# Tuning a nanobody against a Dorea helix-turn-helix protein

The target is a helix-turn-helix domain-containing protein from Dorea, possibly just one domain of it: MINKKAGKSCGKRKIVQISNASSELIKATIQEKHMSYRGLAKLTGMNVSVISHMCAGTQKRFNKKTIQKLESVLEISIPDISNDAEAIIKDMEEGQTI

The starting nanobody is: QVQLQESGGGLVQPGGSLRLSCAASGSLFSIAEMGWYRQTPGNQRELVATIRFLDRTKYADSLKGRFTISRENAENTVYLQMNSLKPEDTAIYYCKYDNKYLPSGREVYWGQGTQVTVSS

Folding the sequences together gives this model.
Amino acid sequence: MINKKAGKSCGKRKIVQISNASSELIKATIQEKHMSYRGLAKLTGMNVSVISHMCAGTQKRFNKKTIQKLESVLEISIPDISNDAEAIIKDMEEGQTI
Amino acid sequence: QVQLQESGGGLVQPGGSLRLSCAASGSLFSIAEMGWYRQTPGNQRELVATIRFLDRTKYADSLKGRFTISRENAENTVYLQMNSLKPEDTAIYYCKYDNKYLPSGREVYWGQGTQVTVSS
């Protein structure tokens, strides 16, 4: 589904789901690069509260473009598990450890 | 390319302790999954322990809490503390680096191994 207007409209939005392991990876990478959540927010255009919820594992679904920007800034790969039922089940079973 | 150097193996009596070290050269060590595996002649390598970012650890069930994995990111080094050693712990111990989160794709490297011998 494409929504197109005078250059301001969004293209087709795709929501991705990240695993708890990816939330931990993102948090660890921010620490390794000596970044703050505010610094990452400036670089990515994300809301600081969204970054906090992502790293805490309390928000797990995001626009694909948001995750792509994170991957570029952090120089990591963040797998989308939304279409992998086995991965989702395993993630739910392990989710109590974050 | 990551290079891994294991040390700390040797001969020890039953009930003794050893600490293995694995130093990794140049890489995003802190976000890789590091691990120890062991191999006896005629068998496949088996998991001993892994440690990943935020110090999340996993151990082979059979080790009954006798082994502890840890890491020191400032030194790019992972450790295996082995206590209450038994003759069945005799094996070549291998360090593994596994980073599946690189934009370039998954990278896996193994060390050359260090011998641990537990004998009466």
């Amino acid at each position: 589904m494409i929504n197109k207007k005078a250059g301001k409209s969004c293209g087709k939005r795709k929501i991705v789901q990240i695993s708890n392991a990816s939330s931990e990876l993102i948090k660890a990478t921010i620490q390794e690069k000596h970044m703050s959540y505010r610094g990452l927010a400036k670089l990515t255009g994300m809301n600081v509260s969204v970054i906090s919820h992502m790293c805490a594992g309390t928000q797990k679904r995001f626009n694909k473009k948001t995750i792509q920007k994170l991957e570029s800034v952090l120089e990591i790969s963040i797998p989308d598990i939304s279409n992998d039922a086995e991965a989702i089940i395993k993630d739910m079973e392990e989710g109590q450890t974050i | 390319q990551v290079q891994l150097q294991e040390s700390g193996g040797g001969l020890v009596q039953p009930g003794g302790s050893l600490r293995l070290s694995c130093a990794a050269s140049g890489s995003l060590f802190s976000i890789a999954e590091m691990g120890w595996y062991r191999q006896t002649p005629g068998n496949q390598r088996e998991l001993v322990a892994t440690i990943r970012f935020l110090d999340r650890t996993k151990y082979a069930d059979s080790l009954k809490g006798r082994f502890t994995i840890s890491r020191e990111n400032a030194e790019n080094t992972v450790y295996l503390q082995m206590n209450s050693l038994k003759p069945e712990d005799t094996a070549i111990y291998y360090c593994k680096y596994d980073n599946k989160y690189l934009p370039s794709g998954r990278e896996v490297y193994w060390g050359q191994g260090t011998q641990v011998t537990v004998s009466s």

The site combines a helical face of the target, including Glu24, Leu25, Ala28 and Glu32, with a loop running from Glu75 to Ser77. The nanobody's CDR1 and CDR2 loops meet the helix, while CDR3 reaches both the target's loop and Leu25. Residues are numbered sequentially along each chain, not by an antibody scheme.

All structures and binding effects here are computed, not measured. Each trial makes one substitution in the nanobody and is compared with the working design, the best version so far.

## Trial 1: R52K

Arg52 in CDR2 forms a salt bridge with the target's Glu24. Replacing it with lysine is expected to reduce affinity sharply, and the starting design stays.

The complex has no reliable predicted arrangement, so new contacts cannot be read. Lysine keeps the charge but may not reproduce arginine's reach and hydrogen-bonding geometry.

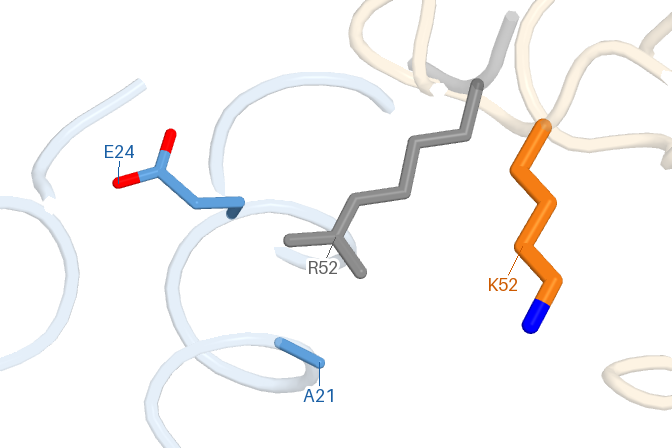
R52K near target Ala21 and Glu24, with the old side chain gray, the new one orange and target residues blue. Here and below, any dashes link polar atoms that lie close in one sampled model; some don't hold up in repeat predictions, and the text doesn't count them.

## Trial 2: P103K

Pro103 in CDR3 rests against the target's Glu75 and Ile76. Lysine here is computed to be favorable, and P103K enters the working design.

Lys103 keeps those contacts, reaches Glu71 and Ser72, and forms a backbone-to-backbone hydrogen bond with Glu75. Unlike proline, it has a backbone NH to donate, and its polar tip probably suits this acidic patch. The gain comes despite Leu54 losing contact with target Ala28, and Tyr101 with target Pro79.

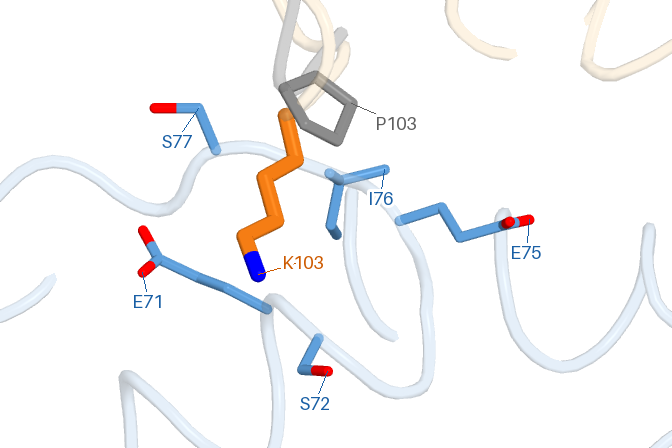
P103K beside target Glu71, Ser72 and Glu75 to Ser77.

## Trial 3: L28G

Leu28 in CDR1 hydrogen-bonds through its backbone to the target's Glu32. Trimming it to glycine is predicted to be harmless but no improvement, so leucine stays.

Gly28 makes the same bond, which needs no side chain.

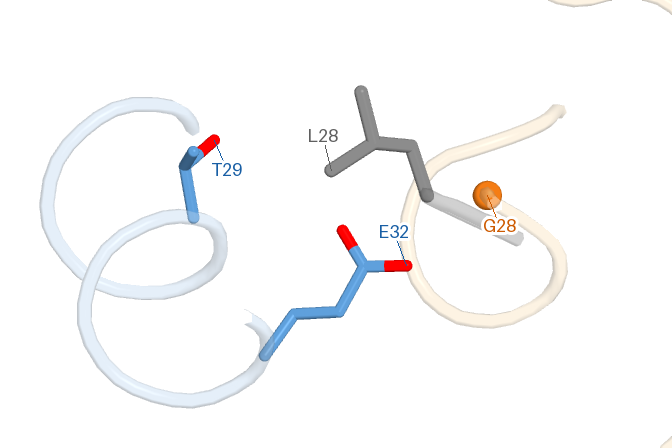
L28G beside target Thr29 and Glu32.

## Trial 4: K103G

Lys103 lies against the target's Glu71, Ser72, Glu75 and Ile76. Swapping it for glycine is expected to reduce affinity, and lysine is retained.

The backbone bond to Glu75 survives, but all the packing disappears. That bond alone seems insufficient, and glycine may also loosen the loop.

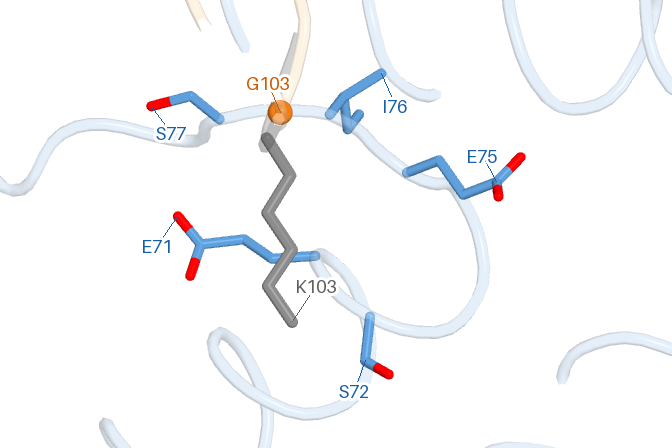
K103G beside target Glu71, Ser72 and Glu75 to Ser77.

## Trial 5: K103F

Phenylalanine now replaces the same lysine, whose side chain spans the target's patch from Glu71 to Ile76. The change is computed to be unfavorable and is dropped.

Phe103 retains the backbone bond and every contact except Ser72. A nonpolar ring is probably a poor neighbor for two glutamates, even when it fits.

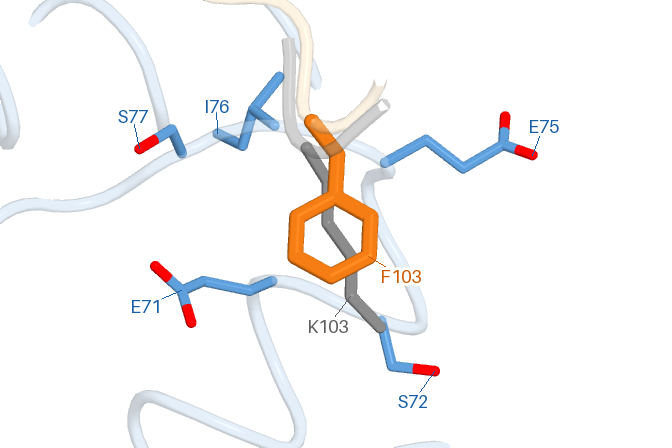
K103F beside target Glu71, Ser72 and Glu75 to Ser77.

## Trial 6: K103Y

Tyrosine offers a ring with a hydroxyl in place of Lys103, which both packs against and bonds to the target's Glu75. This is predicted to be harmful, so lysine remains.

Tyr103 touches only Glu71 and Ile76, and the backbone bond is lost. The hydroxyl apparently cannot compensate for a bulky, rigid ring.

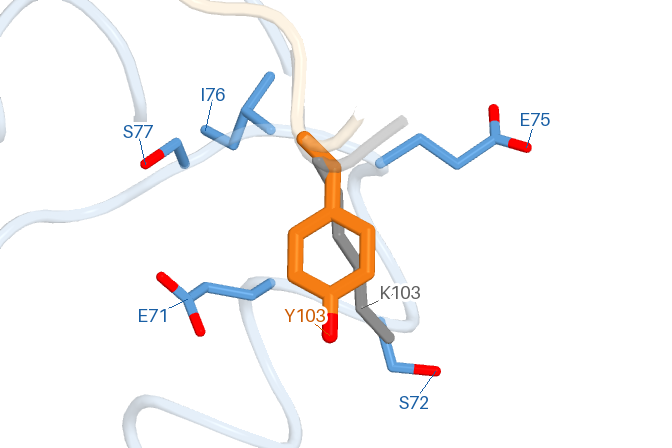
K103Y beside target Glu71, Ser72 and Glu75 to Ser77.

## Trial 7: S30I

In the working design, Ser30 of CDR1 only grazes the target's Ala28 and Glu32. Isoleucine is expected to leave affinity about the same and is not adopted.

Ile30 packs against Glu32 and bonds to it through the backbone. Neighboring Ile31 gains its own backbone bond to Glu32 and a contact with target Thr29. Extra contacts do not always bring a predicted benefit.

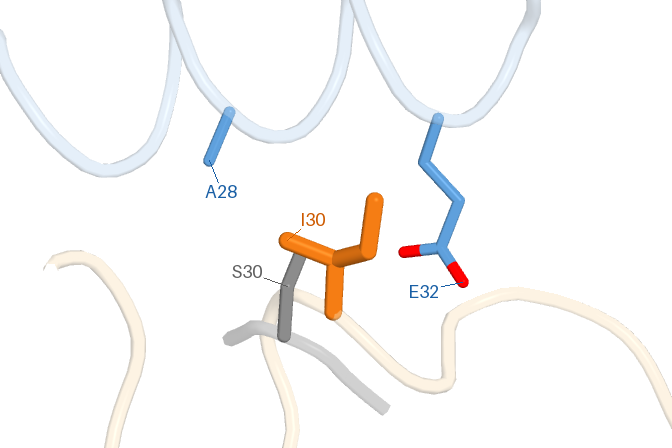
S30I beside target Ala28 and Glu32.

## Trial 8: F53K

Phe53 in CDR2 covers the target's Ala21, Glu24 and Leu25. With lysine in its place, affinity is expected to fall, so phenylalanine stays.

Lys53 still meets Glu24 and Leu25, but loses Ala21 and forms no salt bridge. Despite the glutamate, this spot seems to prefer a broad hydrophobic surface.

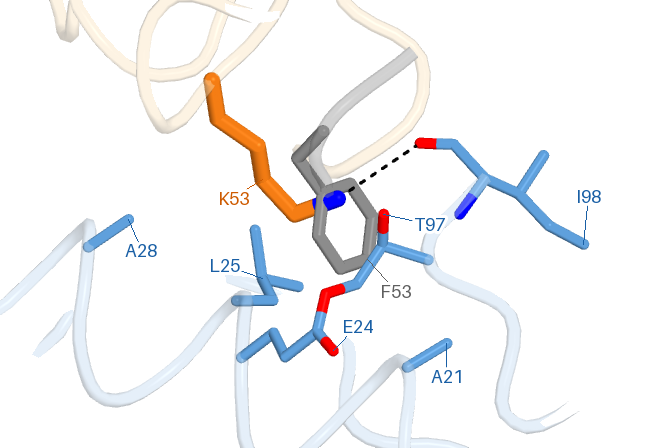
F53K among target Ala21, Glu24, Leu25, Ala28, Thr97 and Ile98.

## Trial 9: K103N

Short, uncharged asparagine replaces Lys103, which reaches the target's Glu71 and Ser72 as well as Glu75 and Ile76. The substitution is computed to be neutral, and the working design is unchanged.

Asn103 keeps the backbone bond, packs against Glu75 and Ile76, and hydrogen-bonds to the backbone of Glu71. A suitable polar group can apparently stand in for the positive charge.

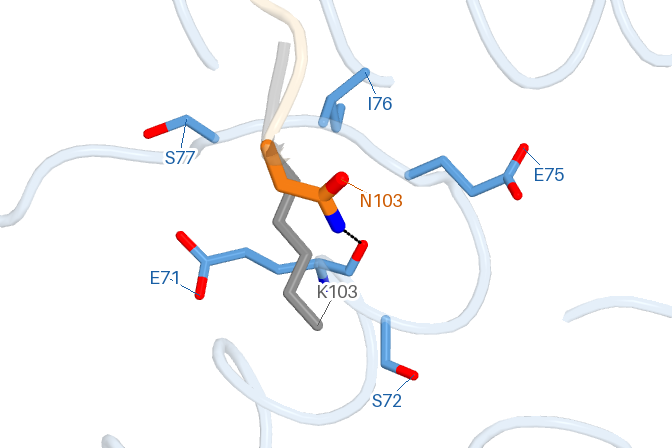
K103N beside target Glu71, Ser72 and Glu75 to Ser77.

## Trial 10: R52N

In the working design, Arg52 no longer has its salt bridge to Glu24 or any other stable target contact. Changing it to asparagine is expected to enhance affinity, and R52N is carried forward.

Asn52 has no stable contact either, so the contacts do not explain the gain. A long, charged side chain may be a burden once it lacks a partner, which was not the situation when lysine was tried.

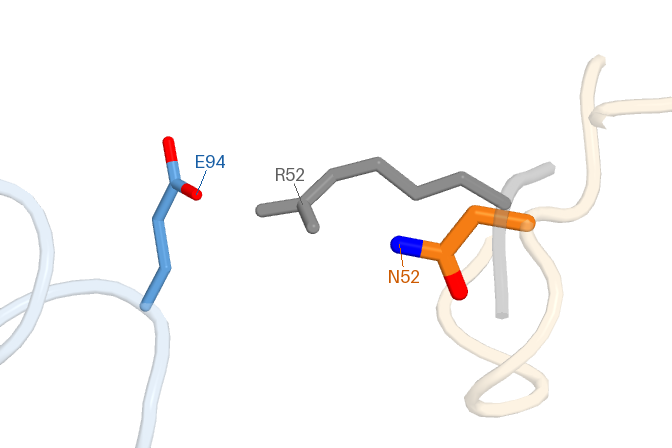
R52N with target Glu94.

## Trial 11: L102K

Leu102 in CDR3 only brushes the target's Glu75, Ile76 and Ser77. Lysine is predicted to be harmful here and is set aside.

Lys102 makes the same faint contacts. Leucine may instead matter for shaping the loop between residues 101 and 103, both of which bond to the target's backbone.

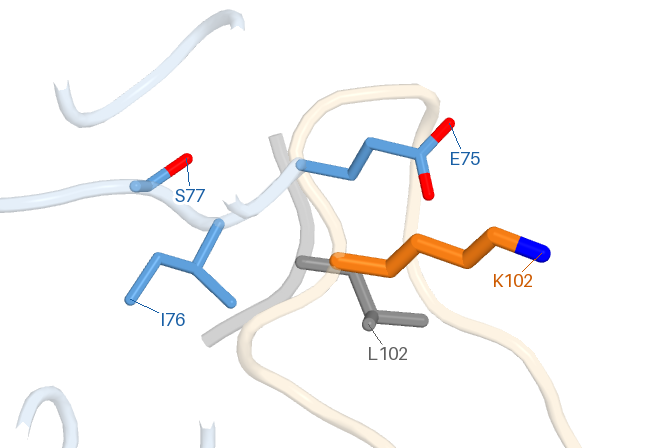
L102K beside target Glu75, Ile76 and Ser77.

## Trial 12: K103R

Lys103 now packs against the target's Glu71, Glu75 and Ile76. Exchanging it for arginine is computed to make little difference, so lysine stays.

Arg103 preserves these contacts and the backbone bond, and adds Ser72. Both flexible, positive side chains seem to suit the patch.

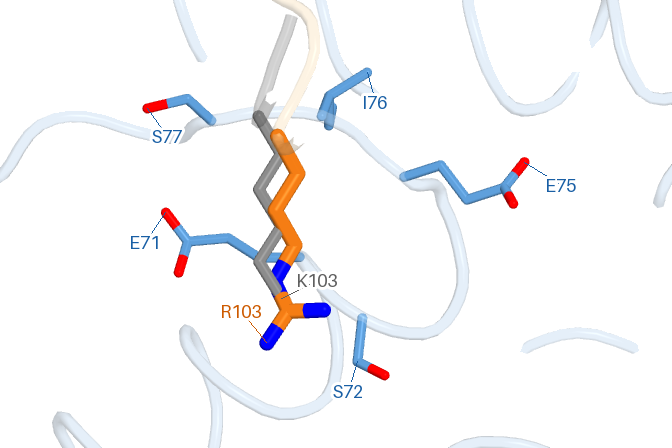
K103R beside target Glu71, Ser72 and Glu75 to Ser77.

## Trial 13: F29H

Phe29 in CDR1 uses its backbone to hydrogen-bond to the target's Glu32. Histidine is computed to be strongly unfavorable and is discarded.

His29 hardly reaches Glu32, and Leu28 loses both its bond and its packing there. A new backbone bond from Ser30 to Glu32 and a contact between Phe53 and target Ala28 do not compensate. The phenyl ring probably holds CDR1 in shape.

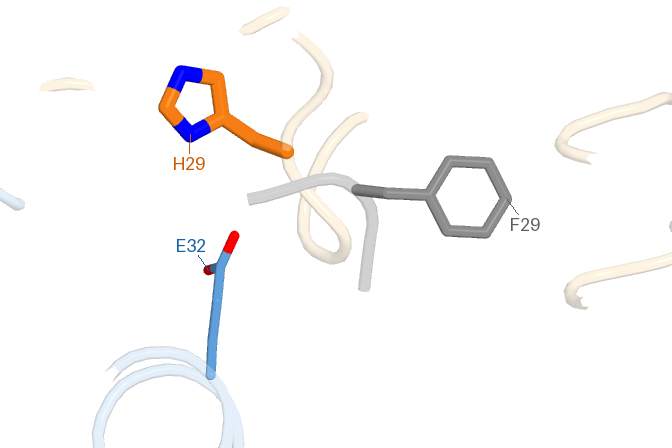
F29H beside target Glu32.

## Trial 14: L102H

Histidine takes the place of Leu102, at the fringe of the target's Glu75 to Ser77 loop. Affinity is expected to drop, and leucine is kept.

His102 skims the same residues, so the contacts again offer no explanation. Like lysine, it may support CDR3 less well.

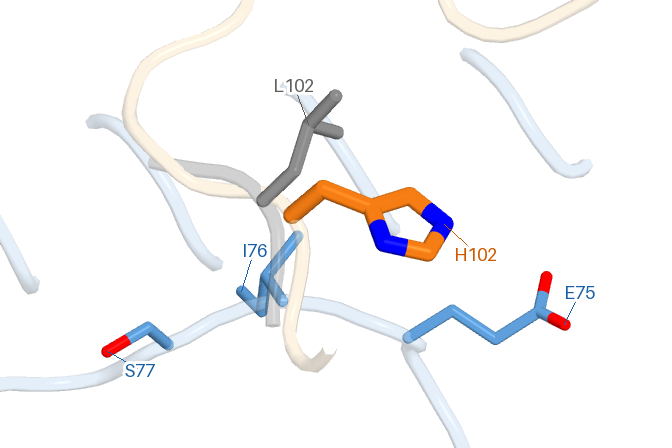
L102H beside target Glu75, Ile76 and Ser77.

## Trial 15: L102I

Leu102, still in light contact with that target loop, becomes its isomer isoleucine. The swap is predicted to be harmful and is not kept.

The nanobody shifts on the target: Ile102 leaves Ser77, and Lys103 stops packing against Glu75. Ile31 gains target Thr29, while Asn52 and Phe53 reach target Met92. Hydrophobicity alone seems insufficient, perhaps because branching next to the backbone alters the loop.

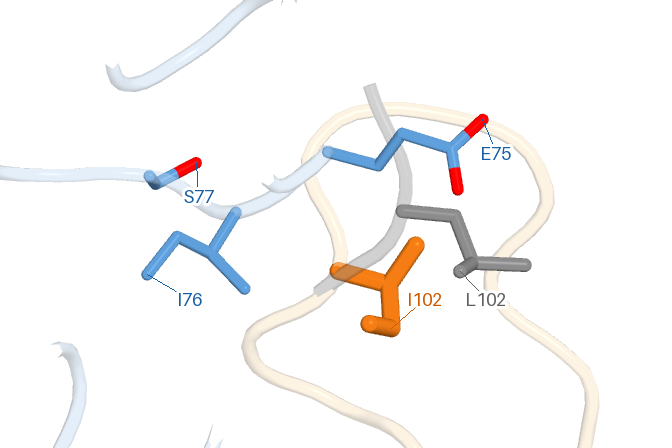
L102I beside target Glu75, Ile76 and Ser77.

## Trial 16: Y101N

Tyr101 in CDR3 packs against the target's Leu25 and shares a backbone-to-backbone hydrogen bond with Ser77. Asparagine is predicted to be helpful, and Y101N joins the working design.

Asn101 keeps both interactions, so the source of the gain is unclear. A smaller side chain may let the loop settle more easily.

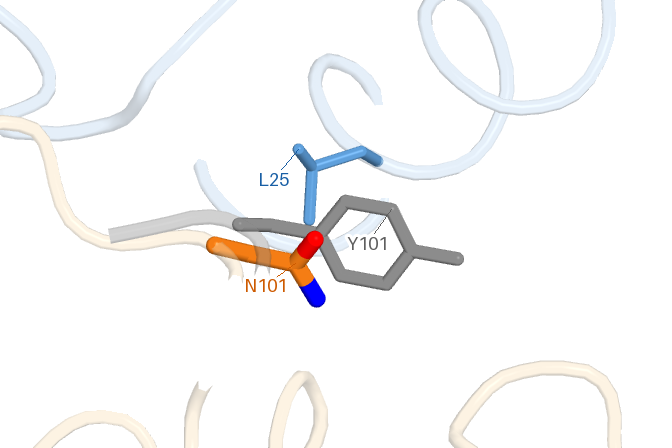
Y101N beside target Leu25.

## Trial 17: L28S

Leu28 now packs against the target's Glu32 in addition to bonding with it through the backbone. Serine is expected to reduce affinity greatly, so leucine stays.

Ser28 keeps the bond but loses the packing, and Phe29 loses its own bond to Glu32. Glycine was tolerated before leucine packed here, so the side chain may have grown more important as the design changed.

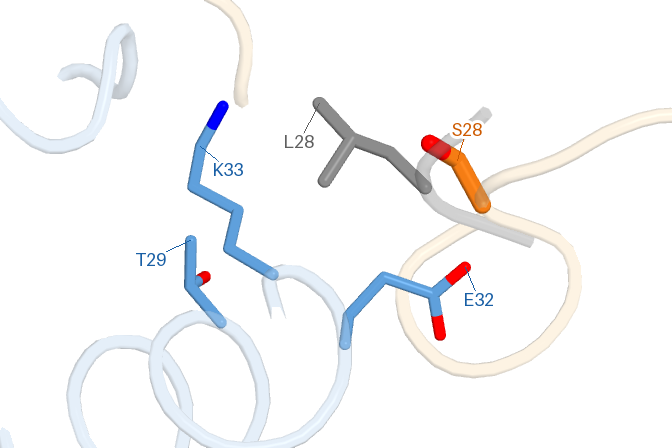
L28S beside target Thr29, Glu32 and Lys33.

## The final design

The best design combines R52N, Y101N and P103K. It is predicted to bind far better than the start, with a confidently modelled interface.

Its sequence is: QVQLQESGGGLVQPGGSLRLSCAASGSLFSIAEMGWYRQTPGNQRELVATINFLDRTKYADSLKGRFTISRENAENTVYLQMNSLKPEDTAIYYCKYDNKNLKSGREVYWGQGTQVTVSS

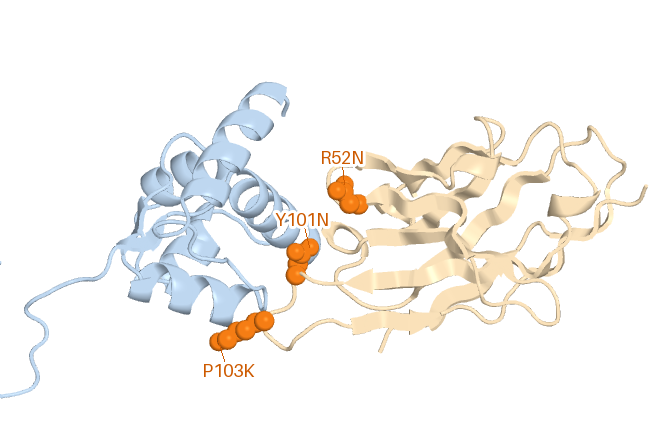
The final complex, with the target pale blue, the nanobody pale orange and the side chains that differ from the start as orange spheres.

## What this target wants

On the target's helix, the predictions favor a CDR1 that presents the backbones of Leu28, Phe29 and Ser30 to Glu32, with Ser30 adding a side-chain bond. Leucine at 28 and phenylalanine at 29 appear to support that arrangement. Hydrophobic side chains cover the rest of this face: Ile31 on Leu25 and Ala28, Phe53 on Glu24 and Leu25, and Leu54 on Glu24. Small, neutral asparagine is preferred at 52 once the salt bridge is gone.

Along the target's loop, they favor backbone pairing of nanobody residue 101 with Ser77 and residue 103 with Glu75. Asparagine suits 101, leucine outperforms every replacement tried at 102, and 103 does best with polar lysine, arginine or asparagine.

The predictions argue against proline, glycine or aromatic rings at 103, serine at 28 and histidine at 29. They also discourage adding lysine simply because a glutamate is near, since it is computed to be unfavorable at 52, 53 and 102.